Student: The target is an HPt domain-containing protein from bacteria, with this sequence: MDASSNAKVQPGKIVTRIDEIDTTIEVRFSDPVDPVMLSQFLSLGEVAADQLDQLAEVGHTLKNAQRCVTTADKSALDALAQQLTHSALKIGAPKLLSSAIEIQGLARIGDFRTAAELLGRMEVELVEVRAHYS

The starting binder is a nanobody: QVQLVESGGGLVQPGGSLRLSCAASGFNLNDYIIYWVRQAPGKGPEWLSHMVVRFDITKYTDSVKGRFTISRDNAKNTLYLQMNSLKPDDTAVYYCVANPLILIPPYYWGQGTQVTVSS

Modelled complex:
Amino acid sequence: MDASSNAKVQPGKIVTRIDEIDTTIEVRFSDPVDPVMLSQFLSLGEVAADQLDQLAEVGHTLKNAQRCVTTADKSALDALAQQLTHSALKIGAPKLLSSAIEIQGLARIGDFRTAAELLGRMEVELVEVRAHYS
Amino acid sequence: QVQLVESGGGLVQPGGSLRLSCAASGFNLNDYIIYWVRQAPGKGPEWLSHMVVRFDITKYTDSVKGRFTISRDNAKNTLYLQMNSLKPDDTAVYYCVANPLILIPPYYWGQGTQVTVSS
């Protein structure tokens, strides 16, 4: 999948029972920020982030990712998607997290058209997160 | 030693079901993002779905949404892909791929399991 073919290298049906919506993350995370997700991120030993700095970083990274899409730069887009994943974790944003992970997958298969559309939706998701922290 | 091993592939008729397993050893799935990817003969790879295991966040590509479901068994450190309403177009080698959630690569790939849907 990834051109690098890296050396090697994965509960229950909790979602179906608790939420009654087994696979739709958008319904489960109706708020742009999930305090449980943010709390669990900190339990991984990470330091609490300045959310305003992270929001600015996400904005900058989304702009850079759009440029990578127009130049079809797979490795740069993959790296920027990793950055977006980490920023989304730091600000507790499940929609941005899921979208960043999808961008990474799209970069690996070279689907830049779908990636461009998703990056546009991520701009809207970012507005929702900024409103939460304002 | 870190490994991902897929199993559960096979031959099935259209409309049938299969459950693929992705068993991890040497690392805890809870710290990873798991992707399911497939590659049909003569085609490029296709991302199907991912799960952020710690948060139970899942997402699926439109072509499998509603037919495929990821689940996990923490005690066995294993993810499953339940595939229902299978179509001939689902014929492919299926891989699970593990990315660390926080840490930087390496990514871990399984060896792949063949799924063939034909009458």

How does it sit?

Tutor: Every structure and binding outcome here is predicted from modelled complexes, not measured. The nanobody lies against the target's helices. Its Ile33, Tyr35 and His50 gather around target Ile101, and its Phe55 meets target Met37, Gln40, Leu89 and Leu97. In CDR3, binder Leu101 and Ile102 cover target Leu89, Phe41 and Leu44. Binder Lys59 forms a salt bridge with target Glu102.

Student: In the first round, are Y35L and H50L likely to hurt the interaction?

Tutor: Yes, they likely hurt it badly. Both original rings rest on target Ile101. Binder Tyr35 also hydrogen-bonds to target Gln104, while binder His50 touches target Ser98 and Glu102. Leucine side chains cannot hydrogen-bond, so they may suit this partly polar patch poorly. The variant has no reliable pose, leaving its contacts unknown.

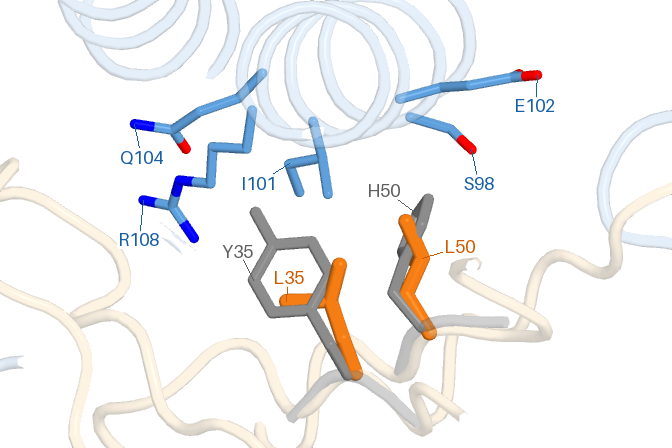
Y35L and H50L overlaid on the earlier pose near target Ile101, Glu102 and Gln104, with old side chains gray, new ones orange and target residues blue. In every panel, a dashed line is a polar contact in that particular model; the text follows the consensus of the predictions, so the two can differ.

Student: Judge the variant with F27I, D31E and F55S: does binding drop?

Tutor: Yes, predicted binding drops steeply, and no clear pose emerges. Of these binder residues, only Phe55 has steady contacts beforehand. Small, polar serine probably cannot cover target Met37, Leu89 and Leu97, though the other substitutions may contribute.

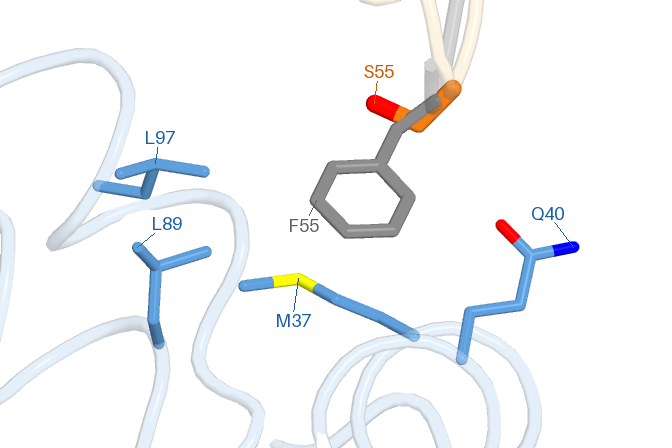
F55S overlaid on the earlier pose, near target Met37, Gln40, Leu89 and Leu97.

Student: Would A98G, L101M and I102E make a stronger or a weaker candidate?

Tutor: Much weaker, the prediction suggests, with no dependable placement. Binder Ala98 has no steady contact, but Leu101 and Ile102 lie on hydrophobic surface. Putting glutamate's charge against target Phe41 and Leu44 is one plausible cost.

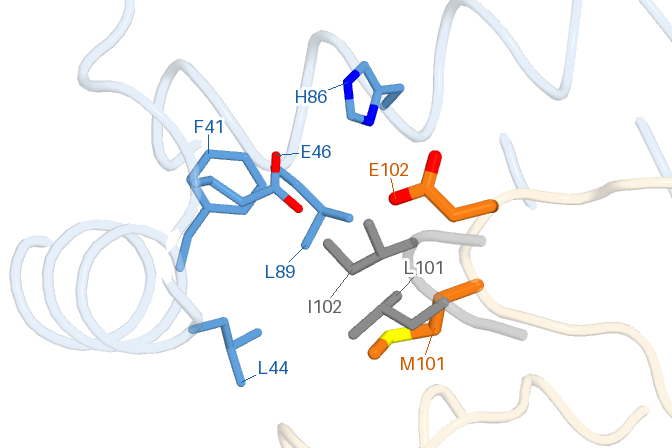
L101M and I102E with target Phe41, Leu44, Glu46 and Leu89.

Student: How do F27L and I33F affect recognition of the target?

Tutor: Predicted recognition suffers greatly. Binder Phe27 has no regular partner, whereas Ile33 sits against target Ile101. A bulky ring might crowd that contact, although the variant's pose is too uncertain to show it.

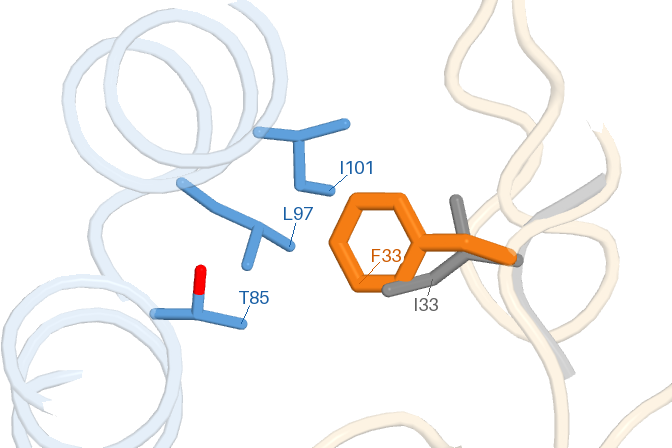
I33F superimposed on the earlier pose, beside target Thr85, Leu97 and Ile101.

Student: Is binding lost with I33K and T58L?

Tutor: Yes, modelled binding declines sharply, without a settled pose. Binder Thr58 makes no steady contact, while lysine would bring charge toward target Ile101. Both rounds changing position 33 hint that a compact hydrophobic residue fits, but neither isolates it.

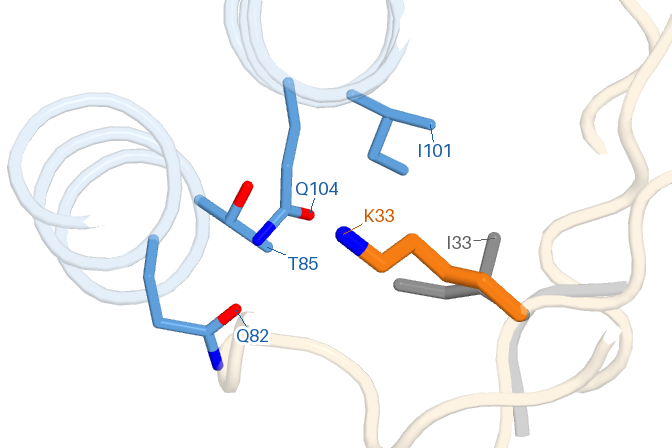
I33K placed on the earlier pose, near target Thr85, Ile101 and Gln104.

Student: Are F27N and Y108M likely to hurt the interaction?

Tutor: No, it is predicted to stay about the same. Neither position steadily touches the target, before or after. The pose shifts, parting binder His50 from target Glu102 and breaking binder Asn99's hydrogen bond to target Arg108, apparently at little net cost. The starting design remains the current lead.

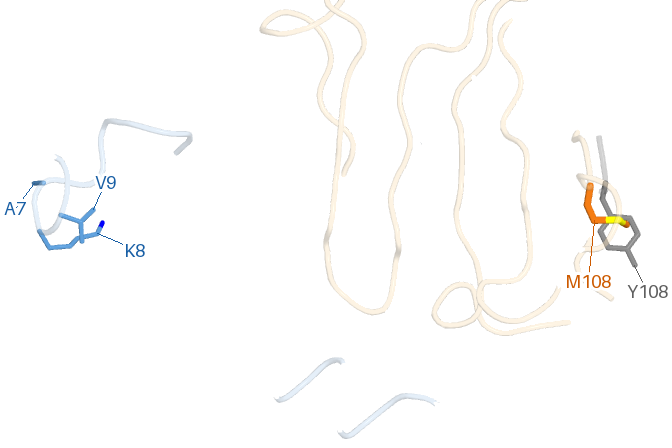
Y108M with target Ala7, Lys8 and Val9.

Student: Judge I57N with I104V: does binding drop?

Tutor: Yes, computed binding drops heavily, and the placement becomes uncertain. Beforehand, binder Ile57 leans on target Pro94, and binder Ile104 just grazes target Gln82 and His86. Both substitutions remove hydrophobic surface, which may be the problem.

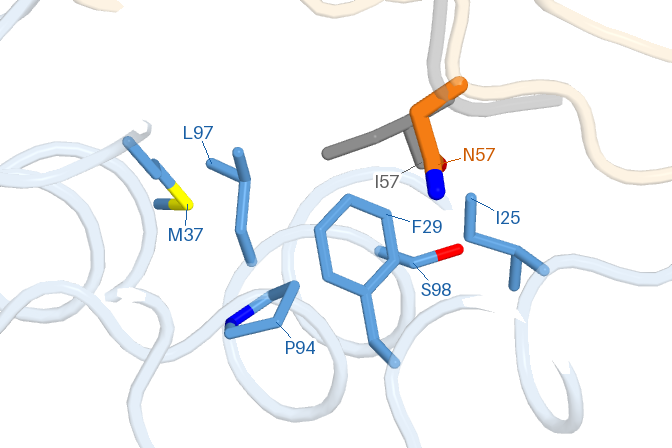
I57N overlaid on the earlier pose, near target Phe29, Pro94 and Ser98.

Student: Would Y32K with A98L be a stronger or a weaker candidate?

Tutor: Far weaker in the prediction, with no trustworthy pose. Neither original residue has a steady target partner, so contacts don't explain it. The substitutions might disturb the binder's own loops.

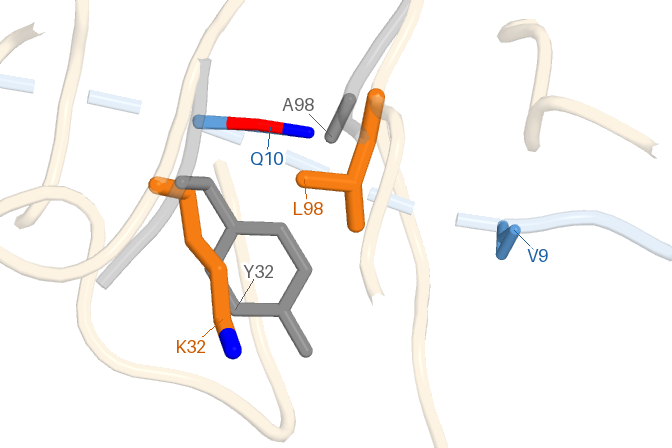
Y32K and A98L superimposed on the earlier pose, with target Val9 and Gln10.

Student: Help me understand what T58S and P106L do to recognition.

Tutor: It is expected to suffer severely, and the pose is unresolved. Again, neither starting residue makes steady contact. Proline restricts the backbone, so replacing it could loosen CDR3, but that is conjecture.

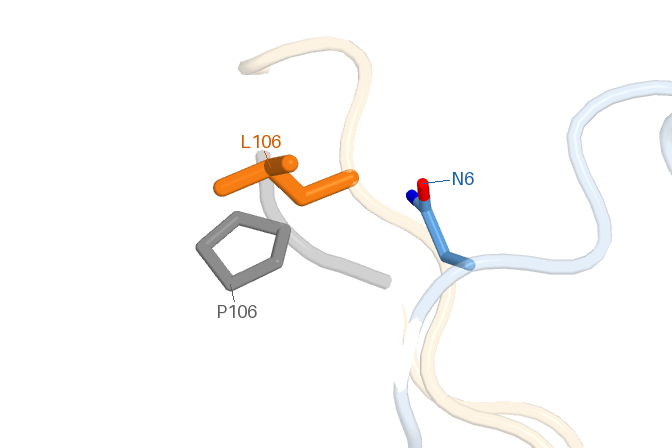
P106L placed on the earlier pose, with target Asn6.

Student: Is binding lost with N30L, R54L and I104Y?

Tutor: No, predicted binding improves, and this becomes the current lead. Binder Leu54 meets target Leu44 as arginine did, perhaps more comfortably without the charge. Position 30 still has no steady contact, and binder Tyr104 gives up the faint touch on target Gln82 and His86. As the pose shifts, binder Tyr35 and Asn99 lose their hydrogen bonds to target Gln104, so the contacts don't readily explain the gain.

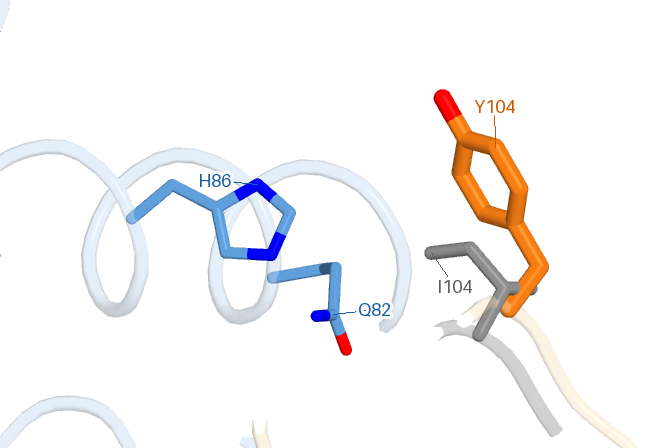
I104Y with target Gln82 and His86.

Student: On that lead, are H50R, D56L and K59I likely to hurt?

Tutor: Yes, they likely hurt a great deal, leaving no credible pose. In the lead, binder His50 hydrogen-bonds to target Ser98, and binder Lys59 pairs with target Glu102, despite nearby target Arg121. Isoleucine cannot keep that salt bridge, and arginine may be too long for position 50. Binder Asp56 has no steady contact to lose.

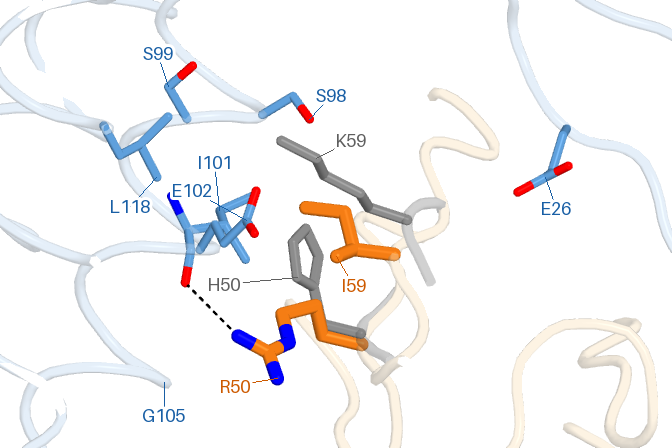
H50R and K59I with target Ser98, Ile101 and Glu102.

Student: Judge F55W, N99V and L101F together: does binding drop?

Tutor: Yes, it drops markedly in the prediction, with no firm placement. Valine cannot reproduce binder Asn99's hydrogen bond to target Arg108. Binder Phe55 and Leu101 both contact target Leu89, so enlarging both may overfill that space.

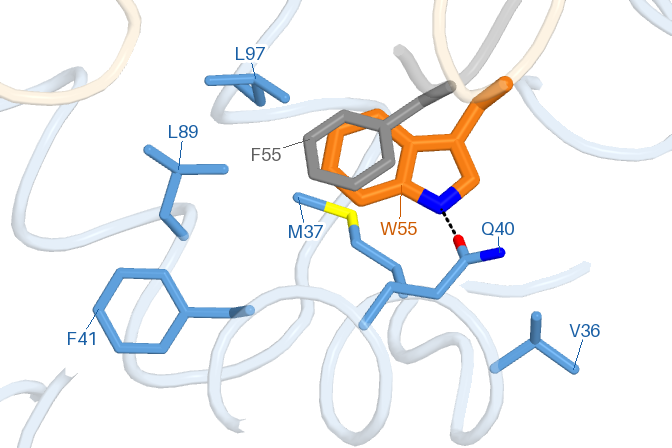
F55W with target Met37, Phe41, Leu89 and Leu97.

Student: Would V52I with I102L be stronger or weaker?

Tutor: Stronger, by the prediction, and both join the current lead. Binder Val52 only brushes target Ile101, whereas isoleucine, one carbon larger, settles against target Leu97 and Ile101. In the shifted pose, binder Leu102 keeps target Phe41 but loses target Leu44 and the backbone hydrogen bond to target His86. Better filling at position 52 is plausible, though neither substitution appears alone.

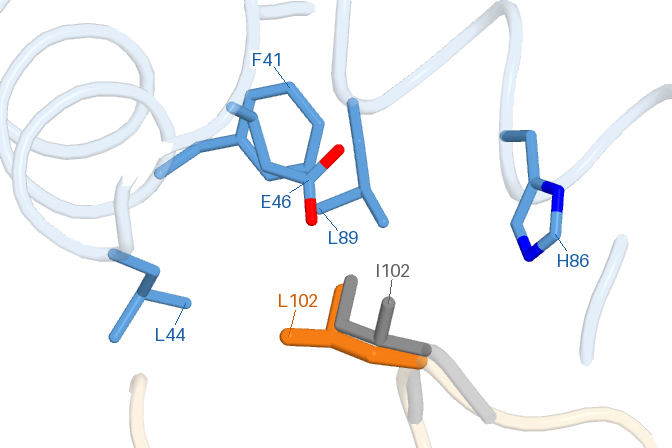
I102L with target Phe41, Leu44 and His86.

Student: What is the effect of D56G, Y104F and Y107T on recognition?

Tutor: Modelled recognition suffers badly, and the pose moves. Binder Tyr107 lies against target Arg108, which the shorter threonine scarcely reaches. Binder Phe104 keeps the lead's contact with target Gln82 and adds His86, while position 56 still lacks a steady partner. Losing the ring against arginine, or loosening CDR2 with glycine, may outweigh the added contact.

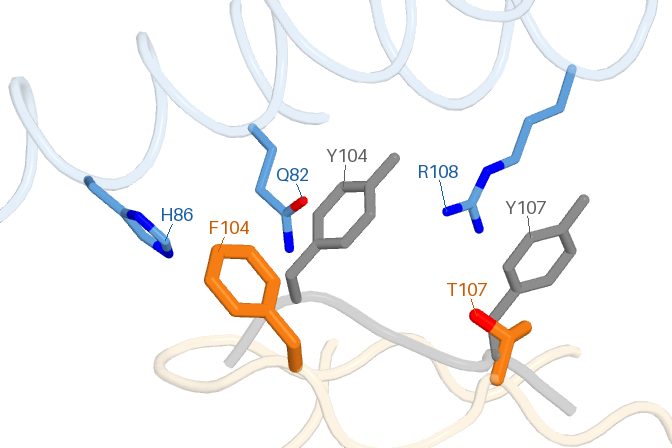
Y104F and Y107T near target Gln82, His86 and Arg108, with the old binder overlaid on the new pose.

Student: Is binding lost with Y35P and F55R?

Tutor: Yes, a large decline is predicted, with no convincing pose. Proline cannot supply binder Tyr35's hydrogen bond to the backbone of target Ile101 and may distort the binder's strand. Arginine at position 55 would put charge among target Met37, Leu89 and Leu97. Either could be costly.

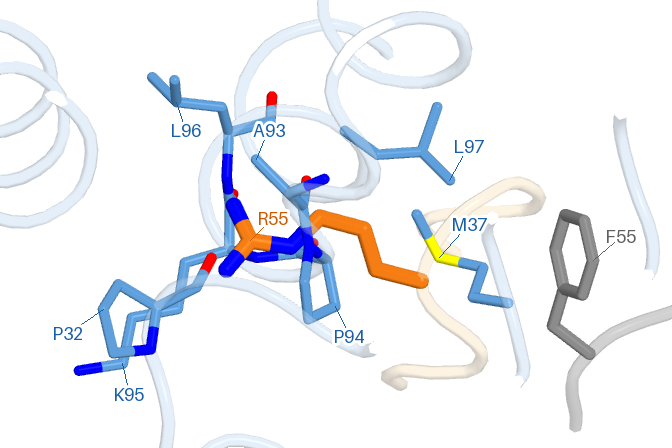
F55R overlaid on the earlier pose, near target Met37, Pro94 and Leu97.

Student: Are D56N and I57F likely to hurt the interaction?

Tutor: No, they are predicted to help, and both are kept. Binder Asn56 meets target Thr24, where aspartate had no steady partner. Binder Phe57 retains isoleucine's contact with target Phe29 and adds Ser98. The pose shifts, bringing binder Leu30 onto target Asp22, Thr23 and Thr24, while binder Phe55 leaves target Gln40. Pairing aromatic rings and covering more of this target loop may both contribute.

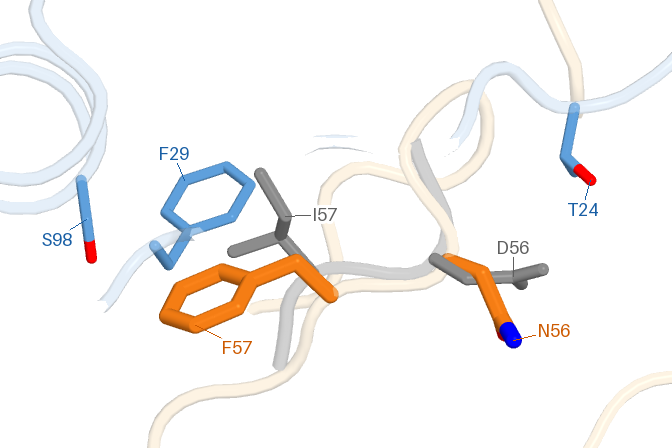
D56N and I57F near target Thr24, Phe29 and Ser98, with the old binder overlaid on the new pose.

Student: Which design is best overall?

Tutor: That one, carrying N30L, V52I, R54L, D56N, I57F, I102L and I104Y. It is predicted to bind far better than the start, with a confidently modelled interface: QVQLVESGGGLVQPGGSLRLSCAASGFNLLDYIIYWVRQAPGKGPEWLSHMIVLFNFTKYTDSVKGRFTISRDNAKNTLYLQMNSLKPDDTAVYYCVANPLLLYPPYYWGQGTQVTVSS

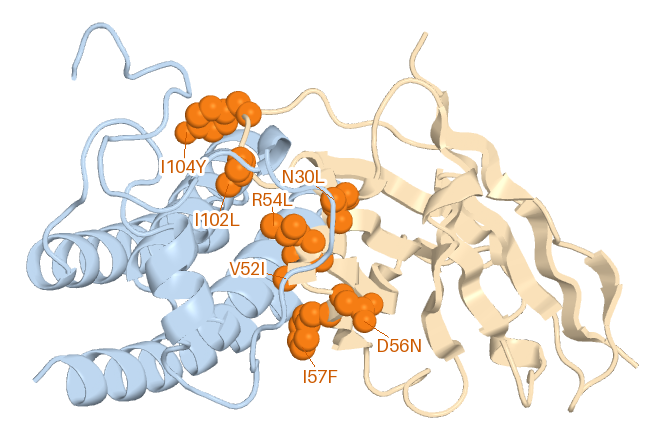
The final complex, with the target pale blue, the binder pale orange and side chains differing from the start as orange spheres.

Student: What does this target want from a binder?

Tutor: The predictions favor well-fitted hydrophobic side chains. Binder Phe55 sits among target Ile25, Val27, Phe29, Met37, Phe41, Leu89 and Leu97, with binder Phe57 also against target Phe29. The binder's aliphatic Ile33 and Ile52 cover target Ile101, and its Leu101 and Leu102 cover target Ile18, Phe41, Leu44 and Leu89. Uncharged binder Leu30, Leu54 and Asn56 line the target loop from Asp22 to Ile25.

Around that core, they favor keeping polar partners: binder Tyr35 for target Ile101's backbone, binder His50 for target Ser98, binder Lys59 for target Glu102, and binder Asn99 for target Gln104 and Arg108. Binder Tyr107 supplies a ring against that arginine.

Since substitutions always come in groups here, individual warnings are inferences. The predictions discourage charge at binder positions 33, 55 and 102, extra bulk at 33, 55 and 101, small polar residues at 55 and 57, and stripping away those polar partners.